# Mutating a minibinder against 3-hydroxybutyryl-CoA dehydrogenase

The target was 3-hydroxybutyryl-CoA dehydrogenase from Gammaproteobacteria.

Target sequence: MAESNAAIQSAAIIGAGTMGRGIAYLFAQKGIRTVLYNRNGNTLNQAREYIAQDLNKKVEQGKIALQDKGAVLANLMFTSVFEAIADSELVIETIAEQEQTKLEVLAAIAAVVKPEHADRHQYLLTVA

Starting binder: QIKIKYLKVKSKKDVENIDGDDIVILDIEKGGKSLKEIVDFILEIREIVKKKSGKKQVYIVINKQ

Predicted starting complex, target first:
């Protein structure tokens, strides 16, 4: 028997724009507990409303059951608290849409390092 | 001291040699892929990295280009 620890159970998405909310929505539909982070709370509210409205349409069209809508929404946490991403098995940053910003990526990684490693914030970047 | 390795990932083989103690940031290009295709790819890559390195957390940047 060679089964590894299998399905991912938690994810965090940094950035609640169109790409980020779409990915979070897909993860939630797959049953993955998903934190959708955005600094701007209005953007989070827009993402929440978009997902809820799309789920409503799918229920109305008979594409999913009402309980499926409830289950999907239960998998989502919308937050402006960055530290909420710290324990997720998968952290996905969606705000690097342009040619910047390795510094922004490094900052996001530093923020998700668990507190027990806080004294090891000295990082070296190696580009393969 | 912790090393951060930044890898561009276009296929599963780009992560088959990951091991050791480094933090690895995976740069995945969206290109013409749908969000569903990107999500499926990311989940597949995460499983490979976990098997190869034992890392509990995987860090991904999605590059729209």
């Amino acid at each position: 028997m060679a089964e590894s620890n299998a399905a991912i159970q938690s994810a965090a998405i940094i950035g609640a724009g169109t790409m980020g909310r779409g990915i979070a929505y897909l993860f939630a539909q797959k049953g993955i507990r998903t934190v959708l982070y955005n600094r701007n709370g209005n953007t989070l509210n827009q993402a929440r409303e978009y997902i809820a409205q799309d789920l409503n349409k799918k229920v109305e069209q008979g594409k999913i059951a009402l309980q499926d809508k409830g289950a999907v929404l239960a998998n989502l946490m919308f937050t402006s608290v960055f530290e909420a991403i710290a324990d997720s098995e998968l952290v996905i940053e969606t705000i690097a849409e342009q040619e910047q910003t390795k510094l922004e990526v490094l900052a996001a990684i530093a923020a998700v390092v668990k507190p027990e490693h806080a004294d090891r914030h000295q990082y070296l970047l190696t580009v393969a | 001291q912790i090393k951060i390795k930044y890898l561009k990932v276009k296929s599963k083989k780009d992560v088959e040699n990951i091991d050791g103690d480094d933090i690895v940031i995976l740069d995945i290009e969206k290109g013409g892929k749908s969000l569903k295709e990107i999500v499926d790819f990311i989940l597949e890559i995460r499983e490979i990295v976990k098997k190869k390195s034992g890392k509990k957390q995987v860090y991904i940047v999605i590059n729209k280009q």

All structures and changes in binding were computed, not measured.

## K30R/V39H/L43I/Q57E

In the K30R/V39H/L43I/Q57E variant, predicted recognition of the target was far poorer than in the starting design. Binder helix residues V39 and L43 had rested against a largely nonpolar patch around target F27. A polar histidine may have suited it badly, but the variant could not be placed reliably, leaving the cause uncertain.

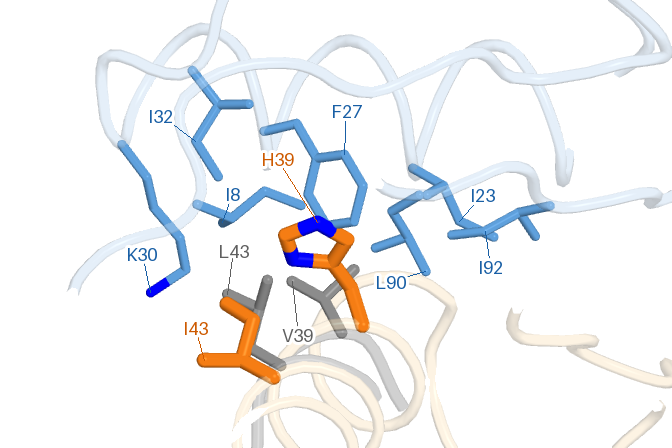
V39H and L43I overlaid on the earlier pose near target I23 and F27, with old side chains gray, new ones orange and target residues blue. Dashes in these pictures mark polar contacts in a single prediction; only those that persist from model to model count as bonds in the text.

## K30R/L35H/R46Q/E47N

Once K30R/L35H/R46Q/E47N was made, the modelled interaction remained about as strong as in the starting design, which was retained. Binder H35 added contacts with target T18 and M19. R46Q removed a salt bridge to target E89, but binder K50 formed one instead, perhaps compensating.

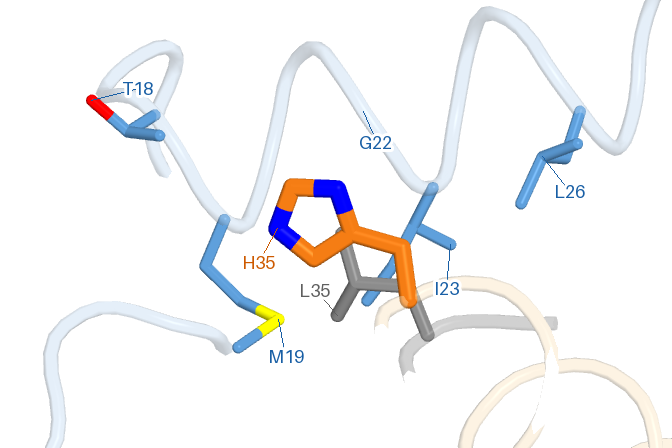
L35H beside target T18, M19 and G22.

## Y6F/K51Y/K56A/N63V

With Y6F/K51Y/K56A/N63V, the binder was expected to bind much worse. F6, on its first strand, kept the backbone hydrogen bonds to target T126 and A128 but traded contact with target K102 for V127. The binder moved, and its Q57 lost hydrogen bonds to the target backbone. No single mutation could be blamed.

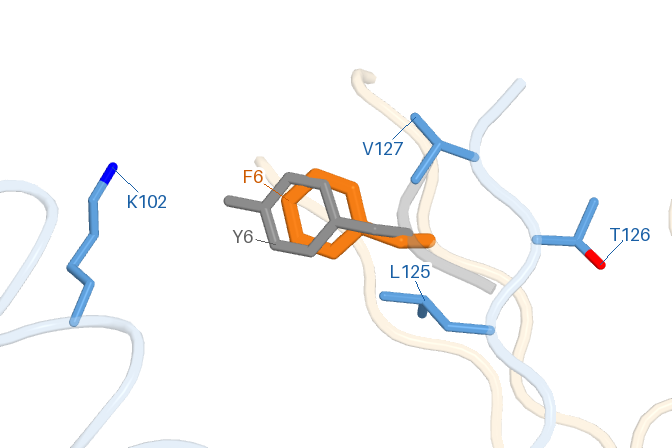
Y6F near target K102, T126 and V127.

## I2K/Q57T/V58P/I60L

Predicted binding went down with I2K/Q57T/V58P/I60L. Binder I2 and V58 had paired through their backbones with separate target strands, at Q122/L124 and E89/V91 respectively. Both pairings disappeared as the binder repositioned. Proline has no amide hydrogen to donate, so V58P plausibly contributed.

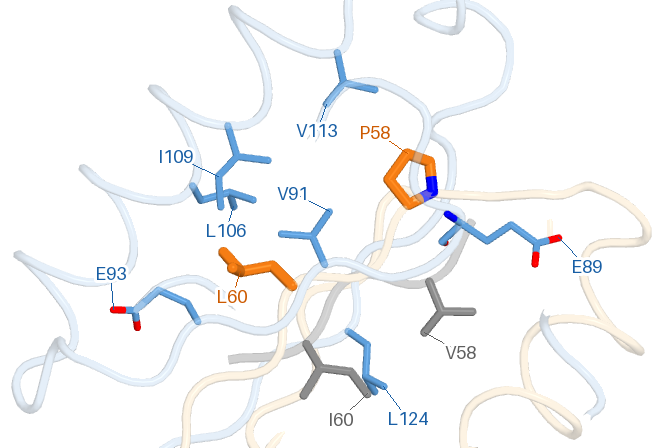
I60L and V58P with target E89, V91, E93 and L124.

## Y6F/K51H

In the Y6F/K51H variant, computed recognition was far poorer than in the starting design. Binder position 51 had no persistent target contact before or after, whereas F6 lost the tyrosine's contact with target K102 and its backbone bonds to T126 and A128. This implicated Y6F, although the contacts did not explain why removing a hydroxyl should cost so much.

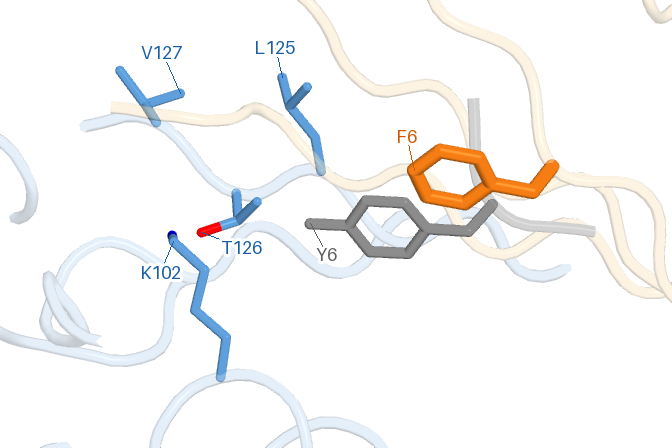
Y6F with target K102 and L125 to V127.

## Y6N/V39I/K50I/V61L

Once Y6N/V39I/K50I/V61L was made, the predicted interaction was severely undermined, and no dependable bound arrangement emerged. The binder had lost its aromatic ring at position 6 and gained bulk at 39, facing target I23, L26 and F27. Either might have mattered.

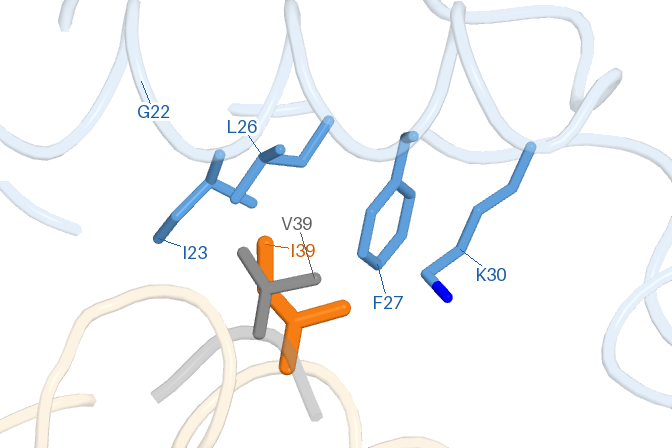
V39I facing target I23, L26, F27 and K30.

## V39A/I62L

With V39A/I62L, the binder was predicted to bind better, and this became the best design so far. Binder A39 only grazed target L26 and F27, while L62 preserved the isoleucine's contacts with target M19 and I92 and its backbone bond to E93. Binder R46 gained packing against target E89 and L90. The smaller alanine may have let the helix settle differently, but neither mutation was tested alone.

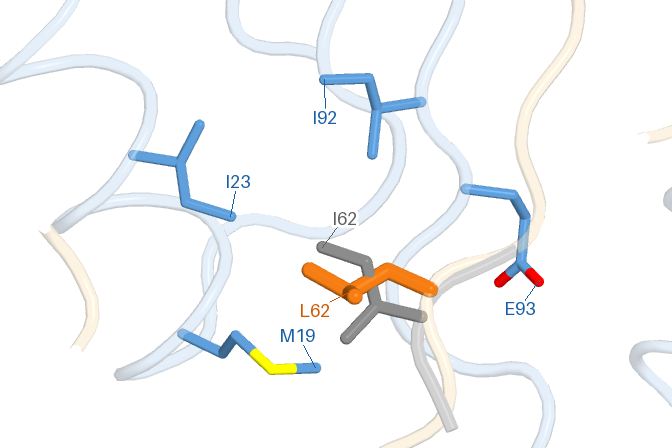
I62L among target M19, I23, I92 and E93.

## R46Y/Q57K/L62I/K64E

Computed binding stayed about level with R46Y/Q57K/L62I/K64E, so these mutations were not kept. Binder Y46 gave up the salt bridge to target E89 but reached I8, while E64 largely withdrew from target M19. K57 and I62 reproduced their predecessors' contacts, suggesting that position 62 accepted either leucine or isoleucine.

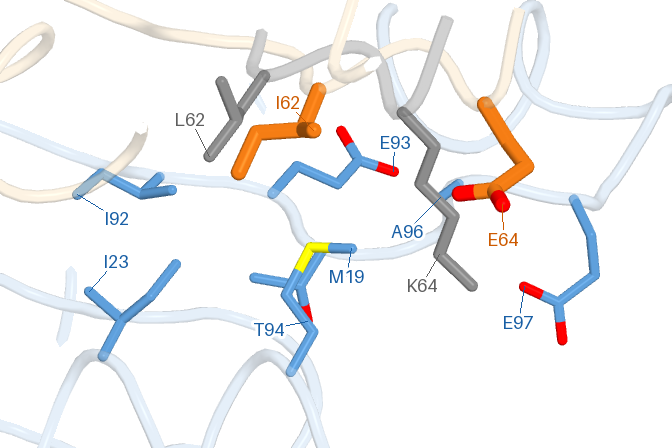
L62I and K64E near target M19, I92 and A96.

## A39V/K64Y

In the A39V/K64Y variant, predicted recognition roughly equalled that of the best design so far, which remained V39A/I62L. Binder V39 regained packing against target I23, L26 and F27, and Y64 hydrogen-bonded to the backbone of target T94. Contacts were lost elsewhere, including binder L43 with target I32, and may have offset these gains.

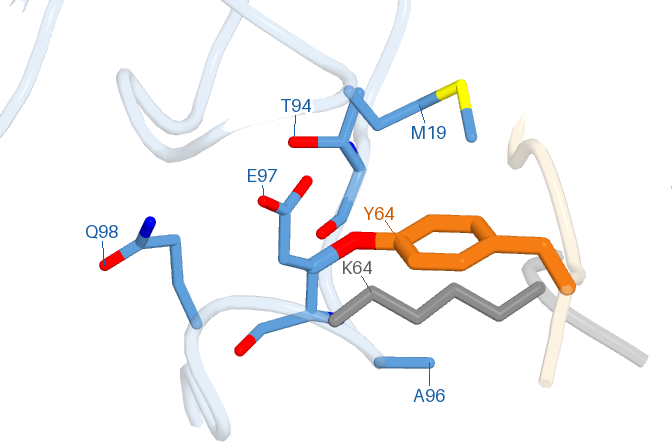
K64Y beside target M19 and T94.

## K3R/K5L/Q57L/V61R

Once K3R/K5L/Q57L/V61R was made, the modelled interaction was strengthened, and all four mutations were carried forward. Binder R3 stayed against target L124, and L5 made firmer contact with target T126. On the binder's third strand, L57 exchanged hydrogen bonds to the backbone of target A86 and S88 for nonpolar contact with V112. R61 reached target I95 and formed salt bridges with E93 and E104. Both nonpolar packing and charge pairing could have helped.

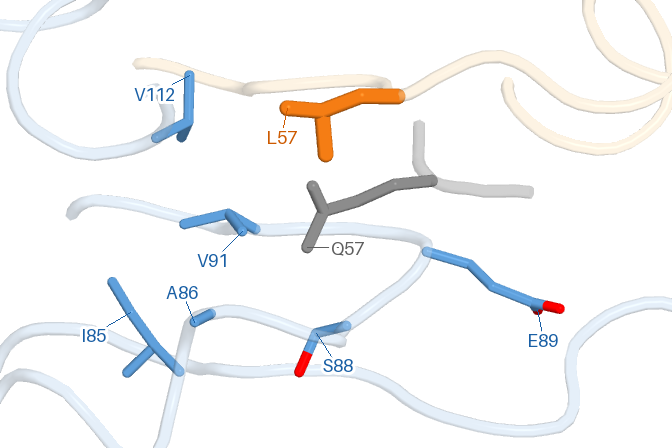
Q57L near target A86, S88 and V112.

## I4L/L5R/L35H/R61K

With I4L/L5R/L35H/R61K, the binder was expected to bind much worse than the best design so far. Binder L4 lost the backbone bonds to target L124 and T126, R5 left target T126, and K61 failed to maintain the arginine's salt bridges. Since L35H had appeared in a neutral design, the strand mutations were likelier causes. Isoleucine, branched at its β-carbon, generally favors strands more than leucine does.

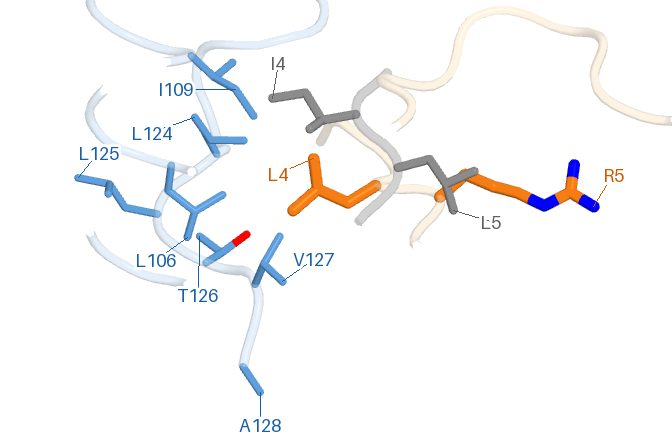
I4L and L5R along target L124 to A128.

## V58P/I60V

Predicted binding fell steeply with V58P/I60V. Binder V60 lost contact with target L90 but retained its packing against I92 and backbone bonds to V91 and E93. P58 again lacked the bonds to target E89 and V91, making proline the stronger suspect.

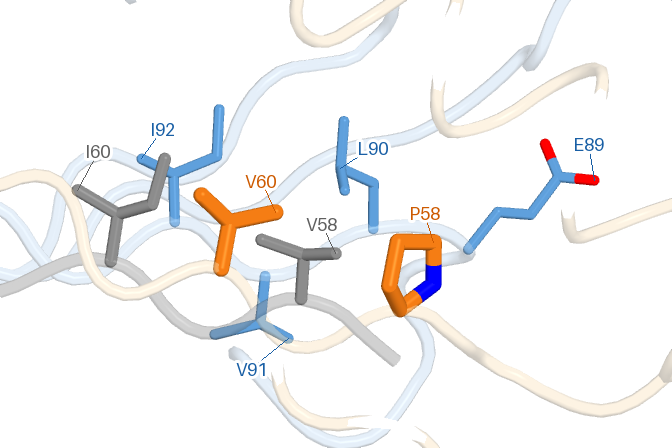
I60V and V58P along target E89 to I92.

## Q1M/R46A/I60V/N63Y

In the Q1M/R46A/I60V/N63Y variant, computed recognition improved, giving a new best design so far. Binder M1 lay against target L124 rather than Q122, and Y63 kept contact with target I95 but not E97. A46 still met target I8 and L90, suggesting that a small nonpolar residue sufficed, while binder K50 formed a salt bridge with target E89. The gain could not be assigned to one mutation, but I60V was tolerated here, further implicating V58P in the preceding design.

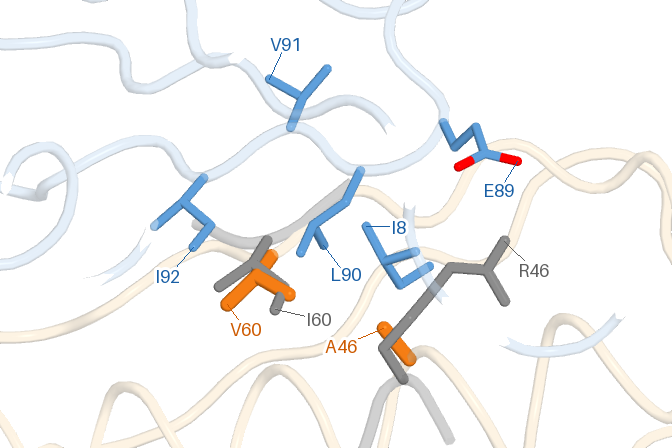
I60V and R46A with target I8, E89, L90 and I92.

## Y6I/L35R/L57N/V58K

Once Y6I/L35R/L57N/V58K was made, the predicted interaction was greatly weakened. The binder moved, its I6 lost hold of target T126 to A128, and its K58 no longer paired with the target strand. Binder R35 hydrogen-bonded to the backbone of target T18 but approached target R21, a potentially repulsive meeting of positive charges.

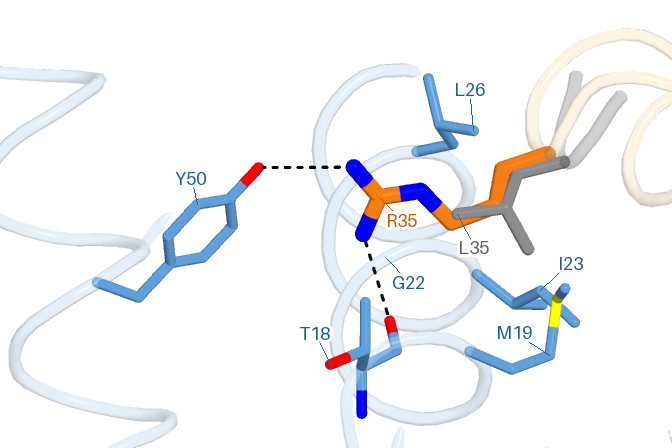
L35R near target T18, M19 and G22.

## R3G/Y6M/D40E/Y59K

With R3G/Y6M/D40E/Y59K, the binder was predicted to bind far worse. Binder Y59 had covered target I14, V91 and I109 and hydrogen-bonded to E93. Lysine was probably ill suited to that mostly nonpolar site, and in the rearranged complex it lay against target Q122 and L124. Binder G3 and M6 made no lasting contacts, and E40 lost the aspartate's salt bridge to target K30.

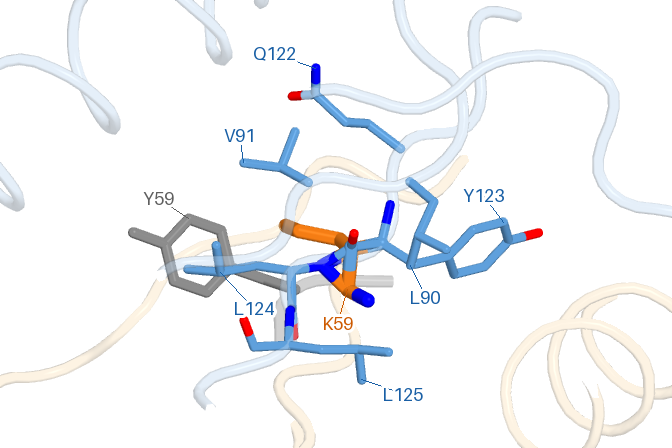
Y59K near target V91, Q122 and L124, with the old binder overlaid on the new pose.

## I2Y/I4N/I38K/D40W

Modelled binding dropped sharply with I2Y/I4N/I38K/D40W. Binder I2 and I4 had paired with the target strand from Q122 to T126 and covered Y123 and L125. Their replacements lost these contacts as the binder relocated, and polar asparagine was probably a poor match for this surface. Binder W40 touched target L26 and K30 but could not form a salt bridge.

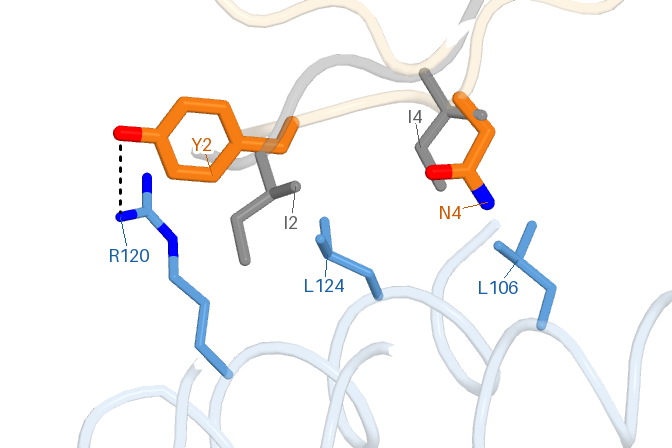
I2Y and I4N near target L106, R120 and L124, with the old binder overlaid on the new pose.

## The final design

The best design overall combined V39A/I62L, K3R/K5L/Q57L/V61R and Q1M/R46A/I60V/N63Y. It was predicted to bind far better than the starting design, with a confidently modelled interface.

Final binder: MIRILYLKVKSKKDVENIDGDDIVILDIEKGGKSLKEIADFILEIAEIVKKKSGKKLVYVRLYKQ

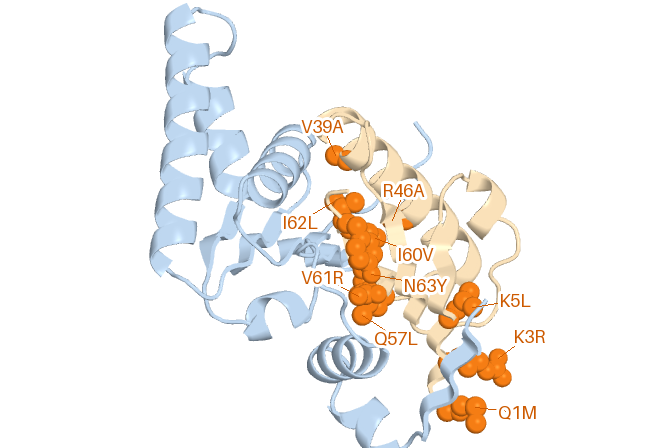
The final complex, with the target pale blue, the binder pale orange and side chains that differ from the start as orange spheres.

## What this target wants from a binder

The predictions favored a binder that paired with two target strands. Binder I2, I4 and Y6 bonded to the backbone from target Q122 to A128, while V58, V60 and L62 followed target E89 to I95. Isoleucine was favored at 2 and 4, valine at 58, valine or isoleucine at 60, and leucine or isoleucine at 62. Tyrosine suited both 6 and the mostly nonpolar site at 59. Leucines at 5 and 57 and arginine at 61 arrived together in an improved design, though the arginine's salt bridges did not persist in the final model.

On the binder helix, the predictions favored nonpolar residues against target I8, F27, L90 and I92: alanine or valine at 39, I42, L43, and an alanine at the fairly tolerant position 46. Binder D40 and K50 complemented the charges of target K30 and E89.

The clearest changes to avoid were proline at binder position 58 and replacement of Y6, which accompanied a large predicted loss every time. Replacing I2, I4 or Y59, or enlarging residue 39 beyond valine, also looked unfavorable, although each was tested only alongside other mutations.